Our target was a HicA family toxin, from a type II toxin-antitoxin system of Sphingomonadaceae. The site was a largely helical surface with a few loop residues at its edges.

Here is the target sequence: MTSGELKDLFLSTLVREAGGTRRHWRLVVGDLKIYSLDTHPHCNWSVTPSGSSAATGEVERVADALRARHPVIRD

And here is the antibody Fv we started from: VH: EVQLVESGGGLVQPGGSLRLSCAASGFDVYDFAIHWVRQAPGKGLEWVASIFLVILRRSYADSVKGRFTISADTSKNTAYLQMNSLRAEDTAVYYCAREYDRYLDYWGQGTLVTVSS VL: DIQMTQSPSSLSASVGDRVTITCRASQSIGNYLAWYQQKPGKAPKLLIYSADNLQSGVPSRFSGSRSGTDFTLTISSLQPEDFATYYCQQSGTRLWTFGQGTKVEIK

Co-folded model of the target and the binder:
């Protein structure tokens, strides 16, 4: 799974579950940070959402669920 | 590349049971909601059920609630529809479909279920 | 439950005609409406998503629009391959519903 595919999953999941638009959620989610597997072998990505506490809370809930299935991103 | 293939349809008596399978390829069933939509012969489309594993949510149409159970097995990349207490009005072609952004972007070709004495 | 009232139930038109199909939602669903095309013996195919966005690979003669709870699918110049049944579908709630369908027949 690539970082682009993971971001796409974030956006589609948020639209499905919380409503709103992909454009709105793209701004809330921001850019994914990808780390080297040499330093982060168990989970090599993070997200730092920005916006209201409700919006950032939804992103963090989705992040926990996607991390459980997709902890490692390659390119 | 994205494909869904339904199987398990057939002839069953009223009150009987049947399990449909939806084998997915080209994507992970964990990541996308999977829906079942049915179509009685000569009739329109009727939404039946959905499963979304990311947040562990299942939803059912009122007409099937309590009789049908949707599930998924990520190790086989397959969703299932367990149909119990079948009735003649459950006779239909059953499609599985993938949800993307609240719309069904890929559909299987369907499997026919006939409930008849 | 949100009801989708689709009209007309059927229509006949000639090749080259402009065809308009409407769906009315019983309550607000925002832009959460899709249009599907289904040919006999085949699975439905997504045409329009989010009320007015054309799905990839769908001819540009298809378009969608929204006015409040009224949604319209337009075929600007009907072609022989457009003979099919068209369904709208709302996803404004977790309990999805389809319109009853519009059968388009070519004269």
């Amino acid at each position: 799974m690539t970082s682009g595919e993971l971001k796409d999953l974030f956006l589609s999941t948020l639209v499905r579950e919380a409503g709103g638009t992909r454009r709105h959620w793209r701004l809330v989610v921001g850019d994914l940070k990808i780390y080297s597997l040499d330093t982060h072998p168990h989970c090599n990505w993070s997200v730092t959402p920005s916006g209201s506490s409700a919006a950032t809370g939804e992103v963090e809930r989705v992040a926990d669920a996607l991390r459980a299935r997709h902890p490692v991103i390659r390119d | 590349e994205v494909q869904l293939v339904e199987s398990g349809g057939g002839l069953v008596q009223p009150g009987g049971s049947l399990r449909l399978s939806c084998a997915a390829s080209g994507f992970d069933v964990y990541d996308f909601a999977i829906h079942w939509v049915r179509q009685a012969p000569g009739k329109g489309l009727e939404w039946v059920a959905s499963i979304f594993l990311v947040i562990l949510r299942r939803s059912y149409a009122d007409s099937v609630k309590g009789r049908f159970t949707i599930s998924a097995d990520t190790s086989k990349n397959t969703a299932y529809l367990q149909m119990n207490s079948l009735r003649a009005e459950d006779t239909a072609v059953y499609y599985c479909a993938r949800e993307y952004d609240r719309y069904l972007d890929y559909w299987g070709q369907g499997t026919l279920v006939t409930v008849s004495s | 439950d949100i009801q989708m009232t689709q009209s007309p139930s059927s229509l006949s038109a000639s090749v080259g005609d402009r065809v308009t199909i409407t769906c009315r939602a019983s309550q607000s669903i925002g832009n959460y409406l899709a249009w599907y095309q289904q040919k006999p013996g085949k699975a439905p195919k997504l045409l329009i998503y989010s009320a007015d966005n054309l799905q990839s690979g769908v001819p540009s003669r298809f378009s969608g629009s929204r006015s409040g709870t009224d949604f319209t699918l337009t075929i600007s110049s009907l072609q022989p391959e457009d003979f099919a049944t068209y369904y709208c579908q709302q996803s404004g709630t977790r309990l999805w519903t389809f319109g009853q369908g519009t059968k388009v027949e070519i004269k």

Numbering runs sequentially along each chain. I'll call antibody residues heavy or light, so any residue without that label is the target's. The site ran from D8 to R22 along one stretch and from R61 to H70 along another, mixing acids, arginines and hydrophobic side chains. Plausible as they may look, all these structures and binding effects were computed, not measured. Each mutant was built on the best design so far, the baseline.

We began with heavy Y30F/I55V. All told, this mutant was predicted to bind more strongly, and it became the baseline. Both side chains sat in the interface: heavy F30 still rested on R69, though without tyrosine's hydrogen bond to the A65 backbone, and the shorter heavy V55 still reached E17. That hydrogen bond was apparently dispensable, but the contacts don't explain the gain.

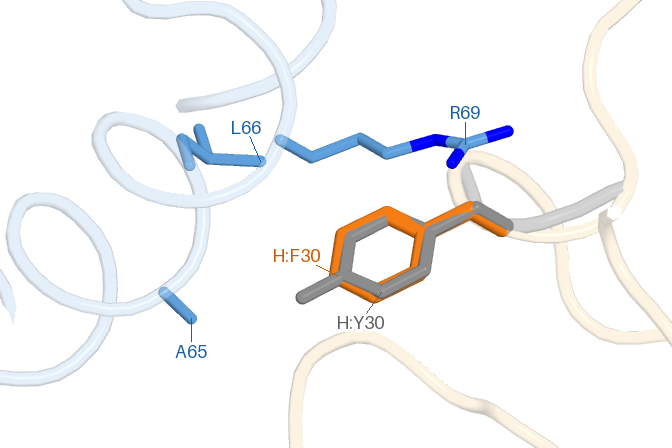
Heavy Y30F beside A65, L66 and R69, with the old side chain gray, the new one orange and target residues blue. Each close-up shows one of several predicted models, with close polar atoms joined by dashes; a bond that most other predictions lack is treated as absent in the text.

With heavy F30Y/Y100K, the modelled complex was less tight than the baseline. The bond to A65 returned. In CDR-H3, heavy Y100 had lain against D8 and S12 and hydrogen-bonded to D8 and R22; lysine offered only a salt bridge to D8, perhaps a poor trade for a ring serving several neighbors.

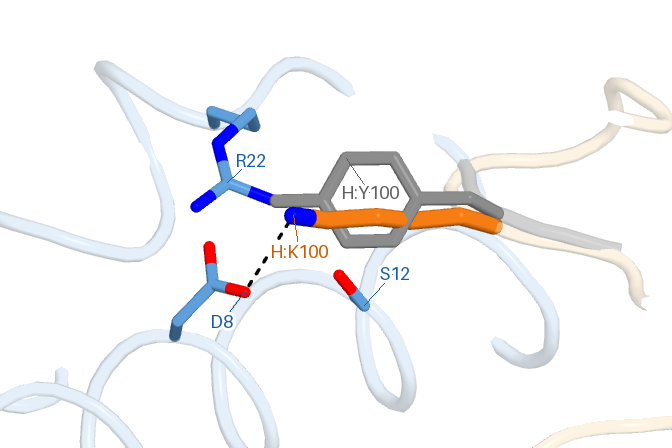
Heavy Y100K with D8, S12 and R22.

The binder bearing heavy D28N/R102G fell far below the baseline in predicted binding. Neutral asparagine gave up the CDR-H1 salt bridge to R69. Glycine removed the CDR-H3 arginine that had packed against R16 and hydrogen-bonded to the V15 and R16 backbone. Either loss could have been costly.

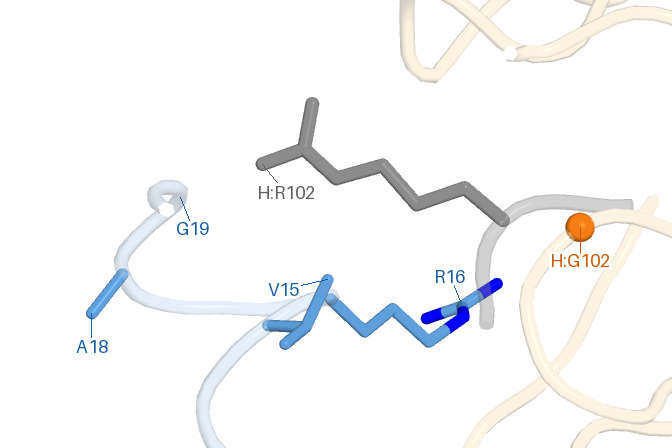
Heavy R102G with V15, R16, A18 and G19.

In mutant heavy D28I/V55A, computed binding was greatly diminished. No reliable pose emerged, so I can only infer why: isoleucine cannot pair with the charge of R69, and alanine has less reach toward E17.

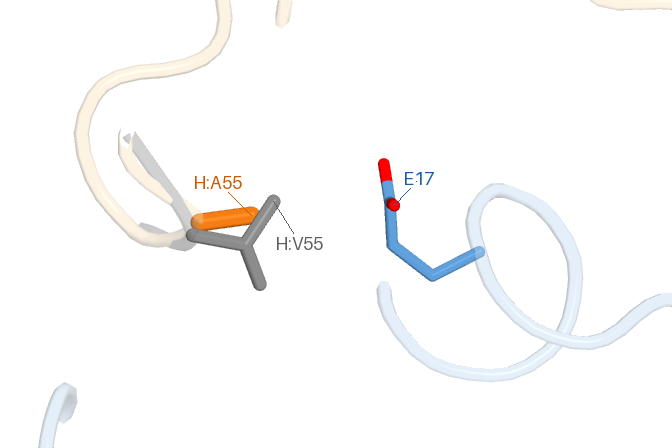
Heavy V55A near E17, laid onto the earlier design's pose.

Predicted affinity following heavy F30P/E99D turned out much lower, again without a trustworthy pose. Proline removed the ring against R69 and may have distorted CDR-H1, while aspartate shortened the acid that had paired with R16.

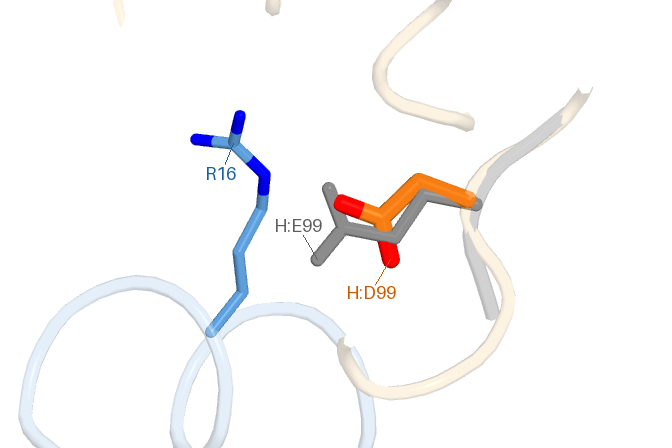
Heavy E99D near R16, laid onto the earlier design's pose.

In the modelling, heavy D31R/V55P seemed to bind far less strongly than the baseline. Its placement was uncertain. Heavy D31 had nestled against L9 and hydrogen-bonded to H70, where a long cation might fit badly, and proline could have strained CDR-H2 beside E17.

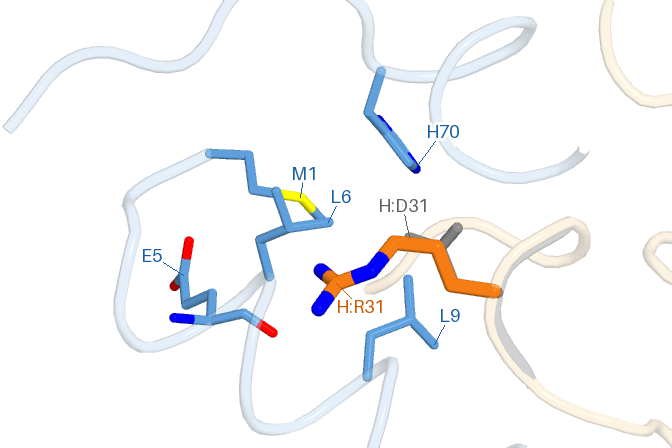
Heavy D31R near M1, L9 and H70, laid onto the earlier design's pose.

Overall, heavy A33E/E99D was expected to bind more weakly. Both acids formed salt bridges with R16, but heavy E33, replacing an alanine that simply touched R16, also came close to the negative E17. Heavy Y100 lost its hold on S12 and R22 as well. Repulsion may have outweighed the extra pairing.

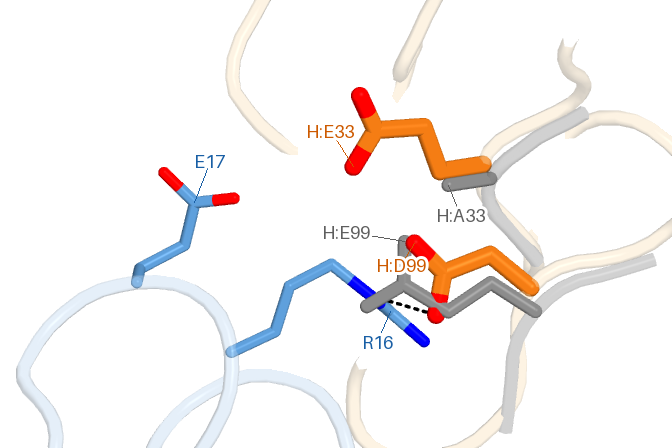
Heavy A33E/E99D with R16 and E17.

The predicted complex with heavy F52L/D101S was much looser than the baseline. In CDR-H2, heavy F52 had spanned T13, R16 and E17, whereas leucine reached only R16. In CDR-H3, serine merely grazed the target where heavy D101 had packed against S12 and formed a salt bridge with R22.

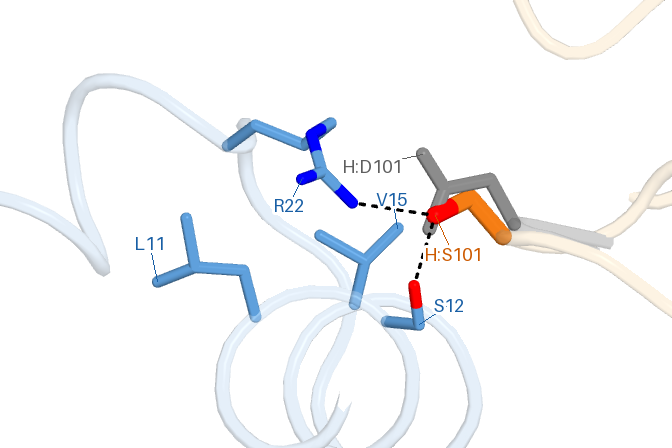
Heavy D101S with L11, S12, V15 and R22.

The binder bearing heavy F32H with light R94F outperformed the baseline in the predictions and took its place. Heavy position 32 had no lasting contact before or after. In CDR-L3, light R94 had held E17 by a salt bridge and a backbone hydrogen bond; phenylalanine packed against it instead, and heavy R57 gained packing there too. With heavy R57 already supplying a positive charge, a ring may have been more useful, though the two replacements were never separated.

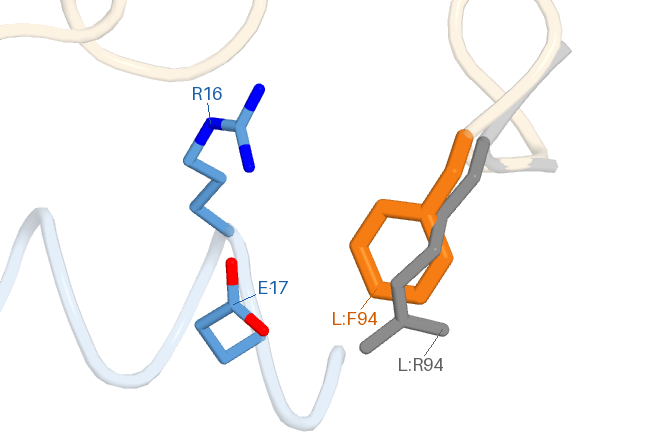
Light R94F with R16 and E17.

For mutant heavy D28Y/A33L, modelled binding dropped sharply, and no dependable pose was found. Tyrosine removed the charge facing R69, and leucine may have crowded the space that alanine had occupied beside R16.

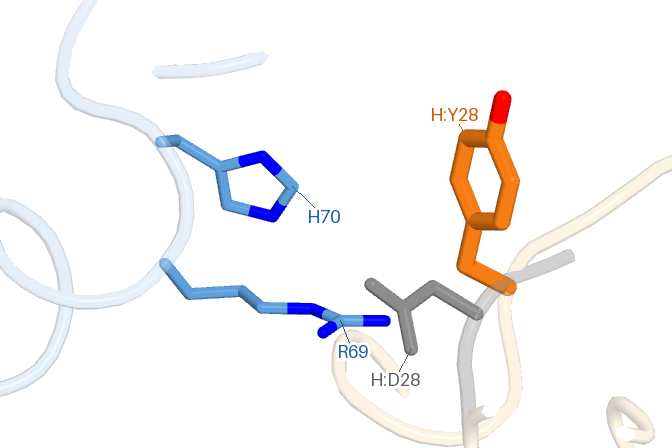
Heavy D28Y with R69 and H70.

Computed affinity following heavy F52Y with light F94N came out far lower. Tyrosine kept the ring's contacts and added a hydrogen bond to T13, but asparagine left E17 and only brushed R16. Heavy A33 and heavy R57 also lost packing. So a new hydrogen bond did not rescue an apparently looser fit around R16 and E17.

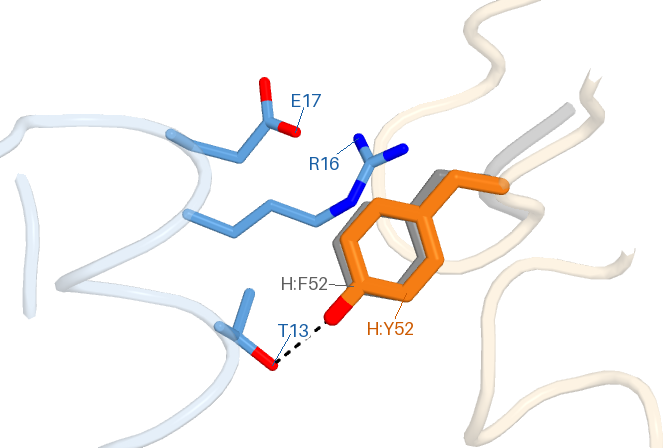
Heavy F52Y with T13, R16 and E17.

It seemed from the predictions that heavy Y103R with light D52S bound more strongly, and this became the baseline. Neither position, in CDR-H3 and CDR-L2 respectively, made steady contact with the target before or after. An effect on loop shape or overall charge is conceivable, but the contacts offer no explanation.

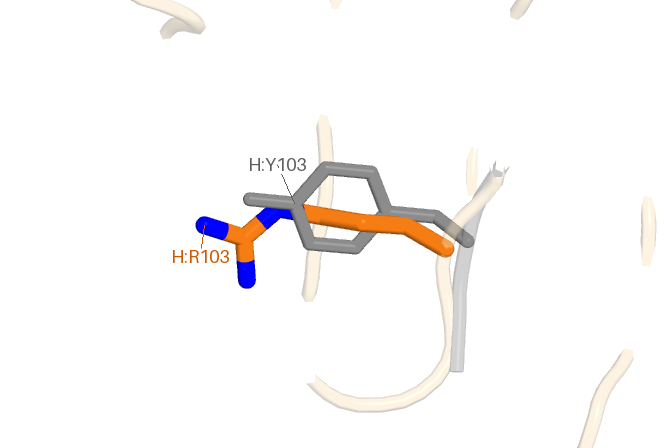
Heavy Y103R, with no target residue close enough to be drawn.

All told, heavy F30Y/F52D was predicted to bind far more weakly. Tyrosine regained its bond to A65. Heavy D52 paired with R16, but abandoned the ring's packing on T13 and E17 and brought its charge near E17. Meanwhile heavy E99 lost its own salt bridge, so the new acid had merely traded one pairing for another.

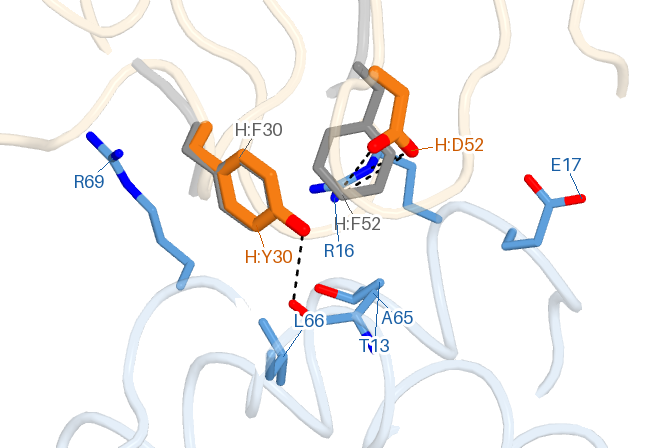
Heavy F52D/F30Y with T13, R16, E17, A65, L66 and R69.

With heavy D31S and light G92A, the computed complex was less tight than the baseline. Light position 92 stayed out of contact. Serine lost H70 and scarcely reached L9, and despite some new contacts nearby, heavy D28 let go of R69 and heavy Y100 of D8. Heavy D31 may therefore help position its neighbors.

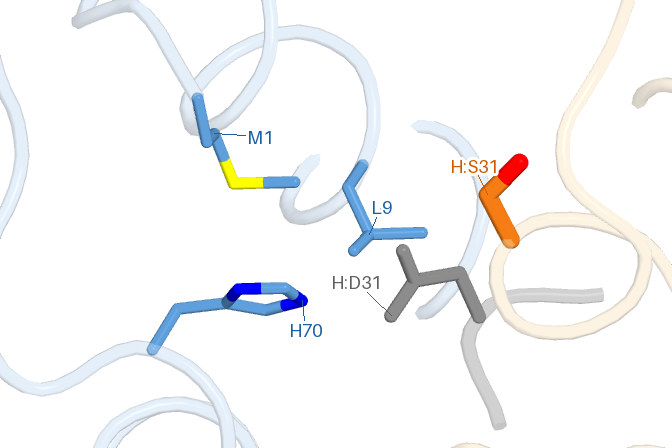
Heavy D31S with M1, L9 and H70.

The binder bearing heavy F30Y/R57H underperformed the baseline in the modelling. The A65 bond reappeared, while histidine reduced the CDR-H2 salt bridge with E17 to a hydrogen bond. It also removed a positive charge close to R16, but that relief was evidently not enough.

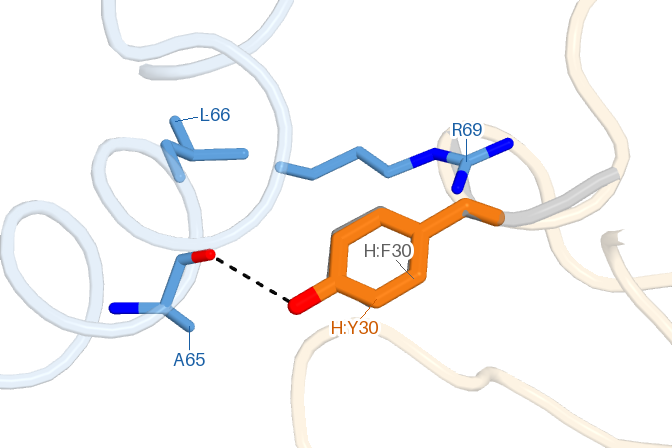
Heavy F30Y with A65, L66 and R69.

In mutant heavy D31L/F52W, predicted binding was severely diminished, with no convincing pose. Leucine could not hydrogen-bond to H70, and tryptophan may have been too large for phenylalanine's seat on T13, R16 and E17.

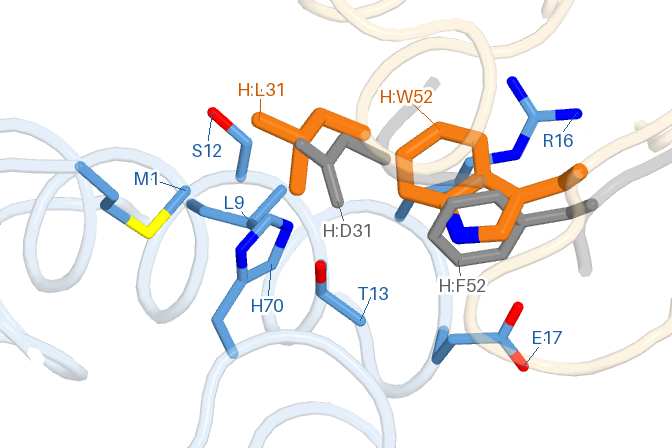
Heavy F52W/D31L with L9, T13, R16, E17 and H70.

Expected affinity following heavy S50N/Y100I was lower. Heavy position 50 only skimmed R16 either way. Isoleucine lost the tyrosine's hydrogen bonds to D8 and R22 and hardly met S12, suggesting that hydrophobic bulk alone did not suffice there.

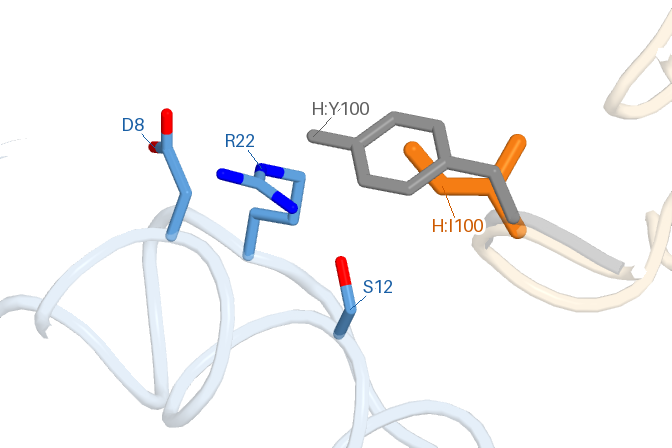
Heavy Y100I with D8, S12 and R22.

Heavy D101L with light F94L appeared, by computation, to bind less strongly than the baseline. Heavy L101 packed against S12 and V15 but gave up the salt bridge to R22, which heavy Y100 also released. Light L94 made only glancing contact where the ring had lain on E17.

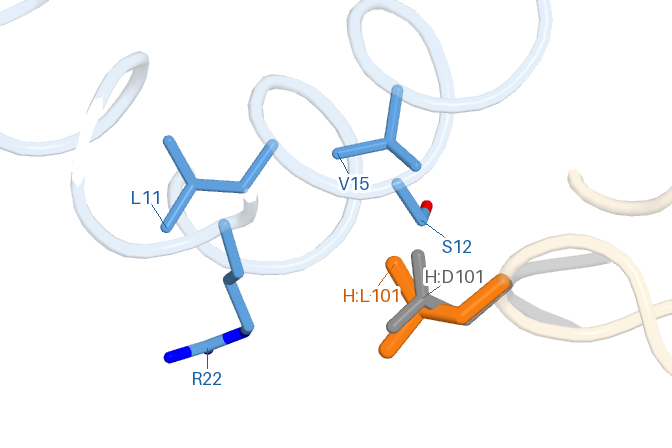
Heavy D101L with L11, S12, V15 and R22.

The best design, then, carried heavy Y30F/F32H/I55V/Y103R and light D52S/R94F. It was predicted to bind far better than the start, with a confidently modelled interface.

Here is its sequence: VH: EVQLVESGGGLVQPGGSLRLSCAASGFDVFDHAIHWVRQAPGKGLEWVASIFLVVLRRSYADSVKGRFTISADTSKNTAYLQMNSLRAEDTAVYYCAREYDRRLDYWGQGTLVTVSS VL: DIQMTQSPSSLSASVGDRVTITCRASQSIGNYLAWYQQKPGKAPKLLIYSASNLQSGVPSRFSGSRSGTDFTLTISSLQPEDFATYYCQQSGTFLWTFGQGTKVEIK

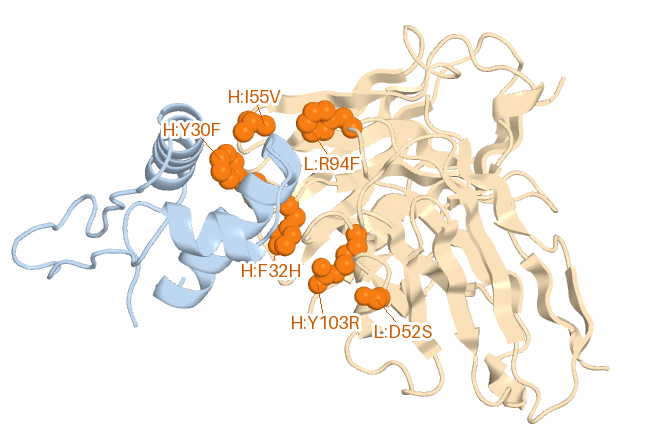
The whole final complex, with the target pale blue, the binder pale orange and side chains that differ from the start as orange spheres.

So what did this target want? Replacements always came in pairs, so these preferences are inferences. The predictions favored an acid for each of three arginines: heavy D28 for R69, heavy E99 for R16 and heavy D101 for R22. They favored arginine at heavy 57 to pair with E17, and at heavy 102 to grip the V15 and R16 backbone, along with aspartate at heavy 31 for H70.

Around those polar contacts, they favored rings: phenylalanine at heavy 30 on R69, at heavy 52 across T13, R16 and E17, and at light 94 on E17, with tyrosine at heavy 100 linking D8 and R22. Smaller side chains, alanine at heavy 33 and valine at heavy 55, completed the fit.

The predictions argued against removing the acids that met those arginines, adding acids beside R16 where E17 could repel them, resizing the ring at heavy 52, or putting proline at heavy 30 or 55. An extra hydrogen bond or salt bridge was no guarantee of better predicted binding.